# A nanobody at the helices and terminal strand of KhpA

The chain of this target, the RNA-binding protein KhpA from Lentisphaerota, ends in a glutamate, whose carboxylate sits beside a hydrophobic patch and the protein's last strand. The binder considered here is a nanobody. All structures are models, and every verdict on binding comes from a computed assessment of the interface, with nothing measured.

Target sequence: MQMFGKKDSSSAPAAAKSIDKKTPAGSADLENFVDYVVRALVDQPDAVRVEIEKLENSTLIKINCAKEDMGKVIGKNGKTIMAIRSLVSGAGGRLGQKFSVEVVE

Starting nanobody: QVQLQESGGGLVQAGGSLRLSCAVSGISPSKYAMYWYRQAPGKQRELVAIILSSGSTYYADSAKGRFTISRDNTKNTVYLQMDNLKPEDTAVYYCNAIAGADEYWGQGTQVTVSS

The predicted pose of the binder on its target:
């Protein structure tokens, strides 16, 4: 049984039900999700860098942005970064994978 | 085995100071972002301060100018120096780290600020 996150080069879907099993929700999708959200939060989106570090049993998504924007990513009382972490962790759990999100410089 | 253990809480009068400590074992706190959170009764847990592995620090608005996060790598200890304390700072304070996608929390230490 196929999990989320497999990138398929297959051309056309044969049937709708089989396509649902290939929903592209993996580490690259979560990286892109974080990148999209962070770029939307900051004043200098071109300075945003989101990278993945593969670890033993987990994946770490690292957010770097302009120093002036880091507070926007963290959010008031840390609410924004906590929300991003919660969503990524939840999506990772559906994949059977541990994900975390950290801010870095 | 990773463990975080807070200490240094207590009762203090408004305007006073406390220094909280978070003893870290099982990981090196210099290699990870280290966090202080707090939770007042009936309220959501909220971020107070972050120290990144680089040494850069970030503070919640309520903490800026009054609180200082730091660490002593020789003692594997993270500190929160809290100055000019206010009654609204009354909460349980938690030390937190994310290491290798695992999230670790201490047991918390109570800070009570009397007016």

Numbering is sequential along each chain, and substitutions always refer to the binder. Initially, its CDR2 residues S54, S56 and Y58 hydrogen-bond to that glutamate, E105. Binder Y35 in CDR1 hydrogen-bonds to target R85 and E102, while binder D102 in CDR3 forms a salt bridge with target K98. The starting design serves as the current lead until a variant surpasses it.

## CDR2 and CDR3 at the two ends of the strand

In the first step, the binder bearing S54G+S56I+A101M+D102S is predicted to engage the target less tightly than the current lead does. It yields no reliable pose. The substitutions remove the serine hydroxyls that bond to target E105 and the charge that pairs with target K98, so lost polar contacts are a plausible cause.

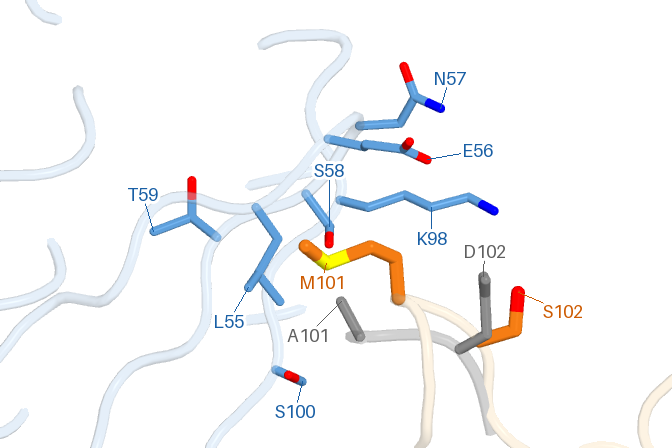
A101M+D102S laid onto the earlier pose near target S58, K98 and S100, with old side chains gray, new ones orange and target residues blue. Only one of the repeated predictions is pictured each time, with dashes for its possible hydrogen bonds; only those that persist from model to model count as bonds in the text.

In the models, P29S+L52F+Y58F+A101G appears to boost binding, and it becomes the current lead. Binder L52 lay against target E105, whereas F52 rests on M70 and V103. Binder F58 gives up the tyrosine's bond to E105 and its contact with M70, and lies on G71 and I74 instead. G101 only grazes the target where alanine met S58 and K98, and position 29 makes no lasting contact. Better coverage of the hydrophobic patch may explain the gain, though no substitution is isolated.

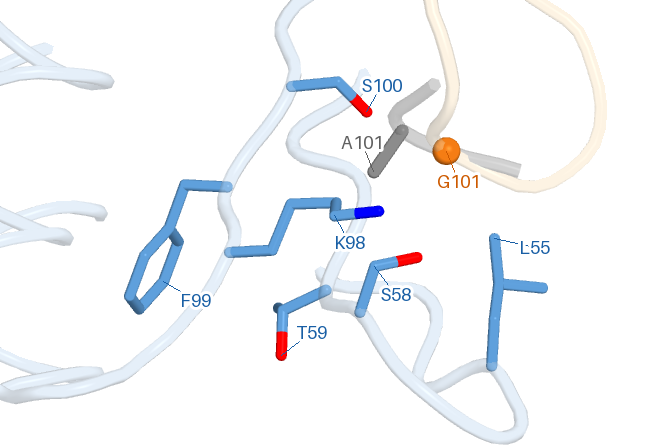
A101G beside target L55, S58, K98 and S100.

## CDR1 and the middle of the interface

Predicted affinity after Y35K+F58M+G101Y+D102W stands far below that of the current lead, and no dependable pose emerges. Lysine replaces the tyrosine bonded to target R85 and E102, bringing a positive charge near the arginine. The ring on target I74 and the salt bridge to K98 go too, so the blame cannot be assigned.

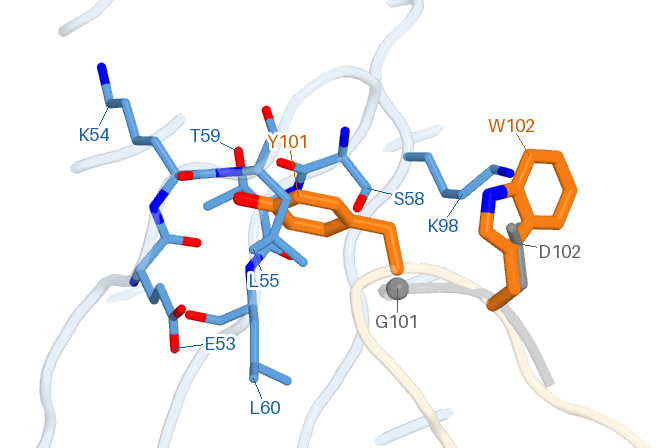
G101Y+D102W laid onto the earlier pose near target L55, S58, L60 and K98.

The K31S+M34I mutant looks like an improvement in predicted binding and is carried forward. Neither CDR1 position holds a steady contact before or after. Elsewhere, binder Y35 recovers packing on target R85 lost in the second step, binder I98 moves from target E102 to S100, and binder E46 loses a hydrogen bond to target N77. The effect may be indirect, through the shape of the loop.

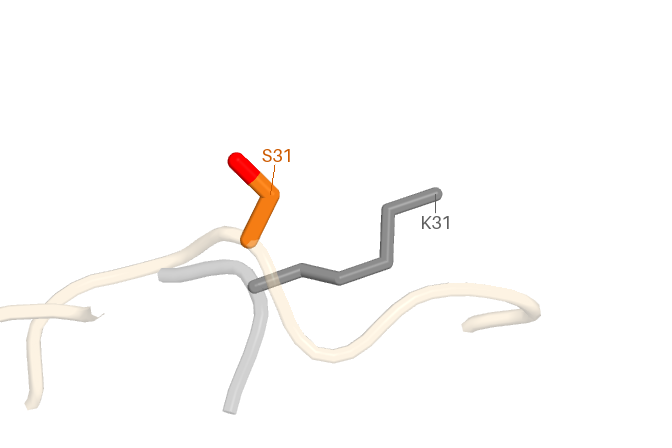
K31S, with no target residue close enough to be drawn.

Relative to the current lead, Y35M+S56K is expected to bind far worse. The complex cannot be modelled with confidence. Methionine cannot reproduce the tyrosine's hydrogen bonds to target R85 and E102, and lysine, although opposite in charge to target E105, may be too long to replace the serine there.

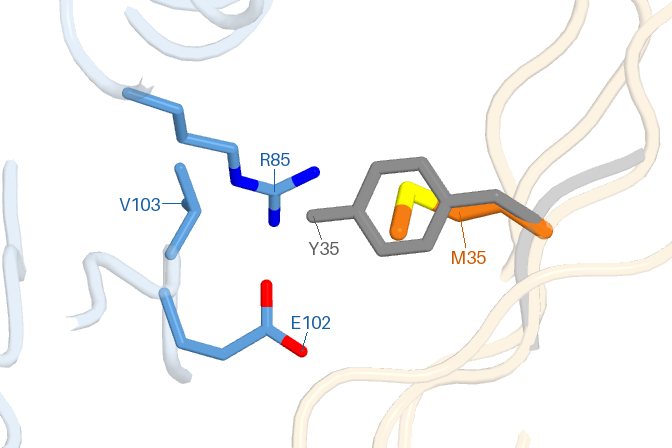
Y35M laid onto the earlier pose near target R85, E102 and V103.

The binder bearing Y35E+F52R+F58N+D102N is predicted to hold the target much less tightly than the current lead does, again without a trustworthy pose. Polar side chains replace the rings on target M70 and I74, a carboxylate arrives near target E102, and target K98 loses its charged partner. Any of these could be costly.

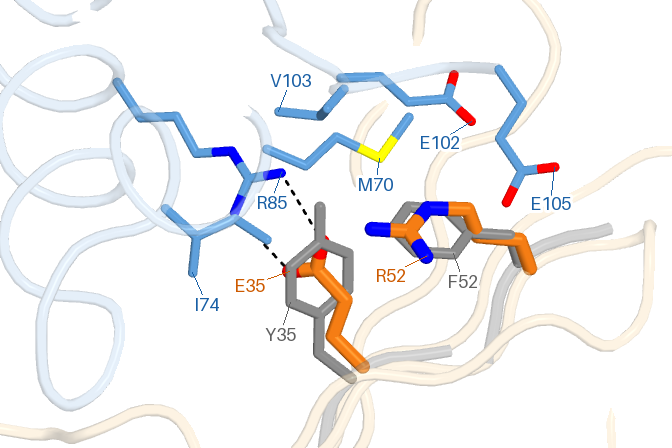
F52R+Y35E near target M70, R85, E102 and E105.

## CDR3 and the helical patch

By calculation, A99V appears to strengthen binding, and it joins the current lead. Neither alanine nor valine at this CDR3 position touches the target consistently, so the contacts do not explain the gain. A β-branched side chain might restrain the loop.

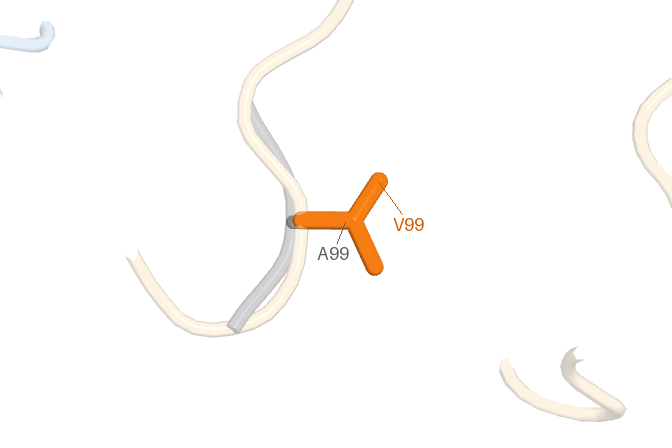
A99V, with no target residue near enough to show.

Computed affinity after F58L+G101D falls far below that of the current lead, and the binder finds no convincing pose. In the lead, binder F58 covers target G71 and I74, and the backbone of G101 now hydrogen-bonds to target S100. Leucine may fit the helical patch poorly, or aspartate may be unwelcome near target L55 and E56.

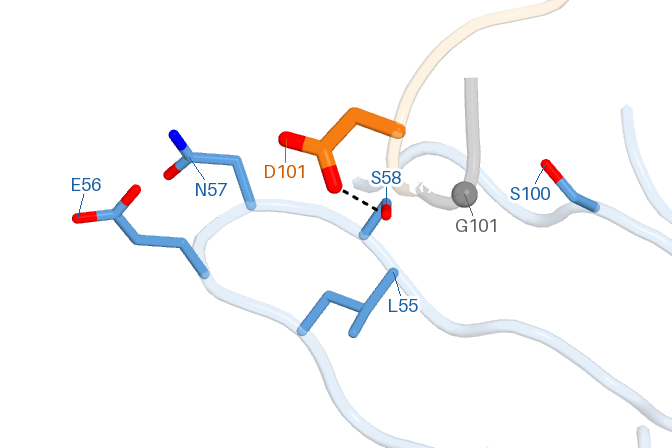
G101D near target L55, E56, S58 and S100.

The F58V+D102F mutant looks like an even trade in the predictions and is not retained. Binder V58 keeps contact with target I74 but not G71. Binder F102 exchanges the salt bridge for packing on target N57, S58 and K98, and the backbone of binder G100 gains a hydrogen bond to S58. Neither the ring at 58 nor the salt bridge is therefore indispensable, although gains may be masking losses.

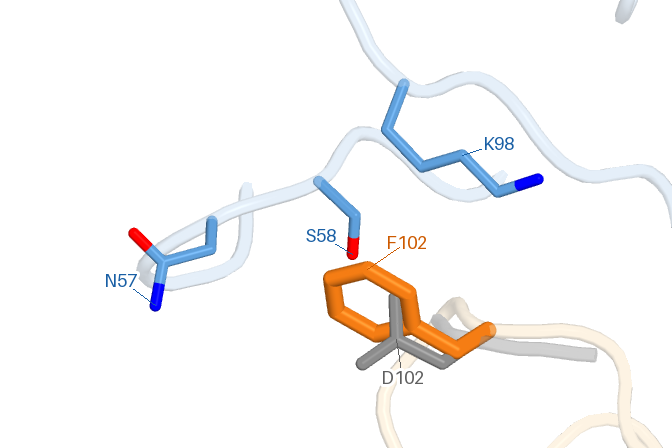
D102F beside target N57, S58 and K98.

Against the current lead, F58H+I98L probably binds far worse, according to a prediction that gives no secure pose. Histidine brings polarity to target G71 and I74, while leucine alters the branching of the binder side chain resting on target S100. The two effects cannot be separated.

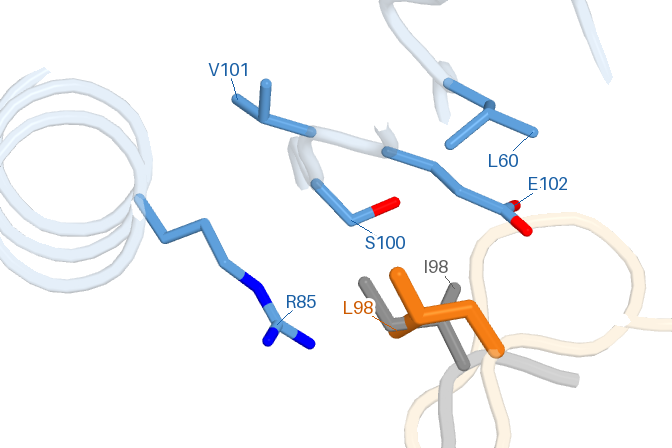
I98L near target L60, R85, S100 and E102.

The binder bearing A33L+G100I is expected to engage the target far more weakly than the current lead does. Both original residues scarcely reach the target, whereas binder L33 presses on target E102 and I100 on L55. Further packing appears elsewhere, but framework Q44 loses its hydrogen bond to target K79. The added bulk may disturb the seating of the nanobody or put a nonpolar group against a carboxylate.

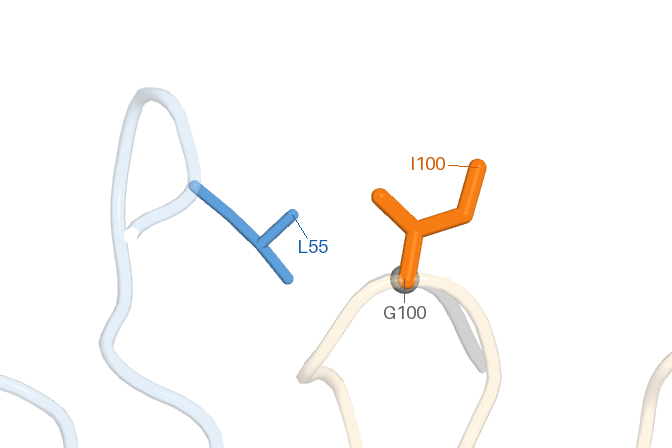
G100I beside target L55.

## The CDR2 side chain between M70 and E105

In the calculations, F52G appears to compromise binding severely. The phenylalanine lies on target M70 and E105, while glycine merely brushes E102, and the pose shifts. Binder S53 gains hydrogen bonds to target E102 and S56 bonds to the E105 backbone, but Y35 loses E102 and S54 loses E105. The ring thus seems to keep the surrounding polar contacts in register.

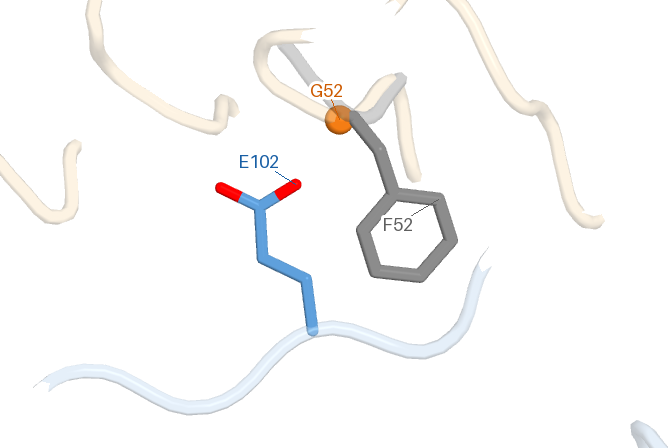
F52G near target E102, with the old binder laid onto the new pose.

Modelled affinity after F52Y stands far below that of the current lead. Tyrosine keeps the packing on target M70 and E105 and adds a hydrogen bond to the V103 backbone. Binder Y37 and G101 also gain bonds, to target R85 and S58 respectively, yet binder L47 no longer packs on target N77, nor I50 on I74. Accommodating the hydroxyl may ease the nanobody away from the helical patch and its adjoining loop.

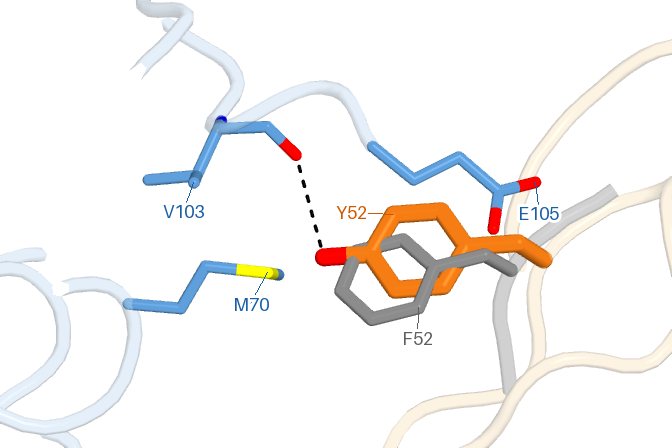
F52Y beside target M70, V103 and E105.

## The CDR3 edge and the central polar contacts

The D102Y+E103F mutant looks like a large setback in predicted binding, with no credible pose. It removes the salt bridge to target K98 and an acid that lightly touches target R85. Because phenylalanine at 102 was tolerated alongside F58V, the loss of that bridge alone is an unlikely explanation. The change at 103, or the loss of both charges, may matter more.

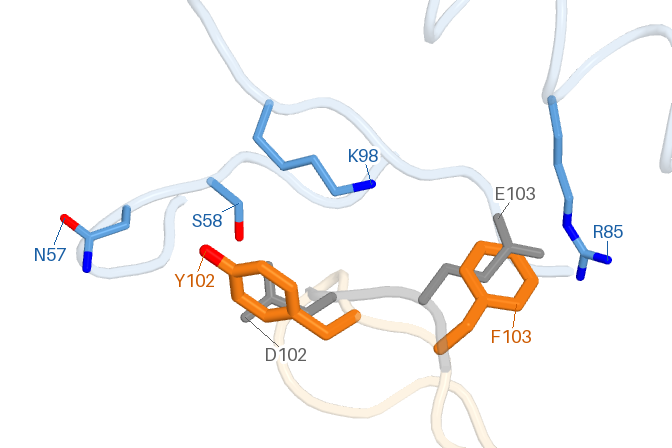
D102Y+E103F near target S58, R85 and K98.

Relative to the current lead, G101Y is predicted to bind about the same, and glycine stays. Tyrosine preserves the backbone bond to target S100 and spreads over target E53, K54, L55, S58, T59 and L60. This edge evidently has room for a ring but does not reward it, which suggests that the loss in the third step involved the other substitutions.

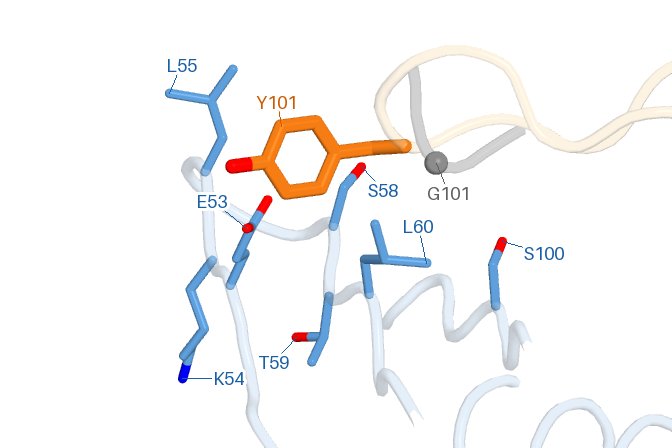
G101Y against target E53, L55, S58, L60 and S100.

The binder bearing Y35S+S54V+S56G+F58N is predicted to grip the target far less tightly than the current lead does, and its pose is unresolved. The substitutions take away the tyrosine spanning target R85 and E102, the hydroxyls at E105 and the ring on I74, probably stripping several anchors at once.

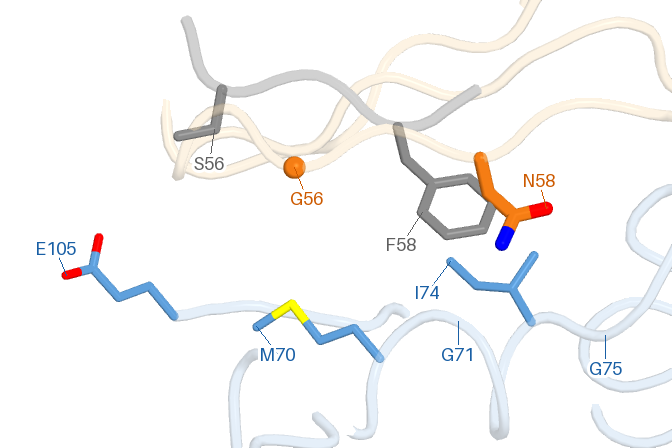
F58N+S56G near target M70, G71, I74 and E105.

## What the site asks of a binder

The best design overall is the one reached with A99V, carrying P29S+K31S+M34I+L52F+Y58F+A99V+A101G. Its interface is modelled with confidence, and it is predicted to bind far better than the starting nanobody.

Final nanobody: QVQLQESGGGLVQAGGSLRLSCAVSGISSSSYAIYWYRQAPGKQRELVAIIFSSGSTFYADSAKGRFTISRDNTKNTVYLQMDNLKPEDTAVYYCNAIVGGDEYWGQGTQVTVSS

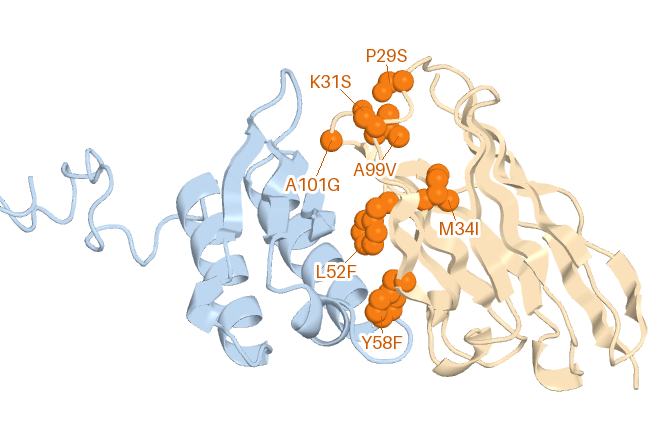
The final complex, with the target pale blue, the binder pale orange and side chains that differ from the start as orange spheres.

The predictions most clearly favor phenylalanine at binder position 52, against target M70 and E105, where both glycine and tyrosine are costly. They also favor tyrosine at 35 for target R85 and E102, and serines at 54 and 56 for E105, although these are only ever replaced in combination. Position 58 appears to suit a nonpolar side chain on target I74: phenylalanine serves and valine is tolerated with D102F, while variants bearing leucine, methionine, histidine or asparagine fare poorly alongside other changes.

The framework completes the modelled interface, with binder Y37 on target M82, Q44 bonded to K79, and E46 and L47 on the N77 loop. In CDR3, binder I98 and the backbone at 101 meet target S100, with glycine or tyrosine acceptable at 101, and aspartate at 102 suits target K98 without being essential. Away from direct contact, the predictions favor V99 and the pair S31 and I34. They argue against enlarging 33 and 100 together, replacing both CDR3 acids, and adding contacts at the expense of those that already seat the nanobody.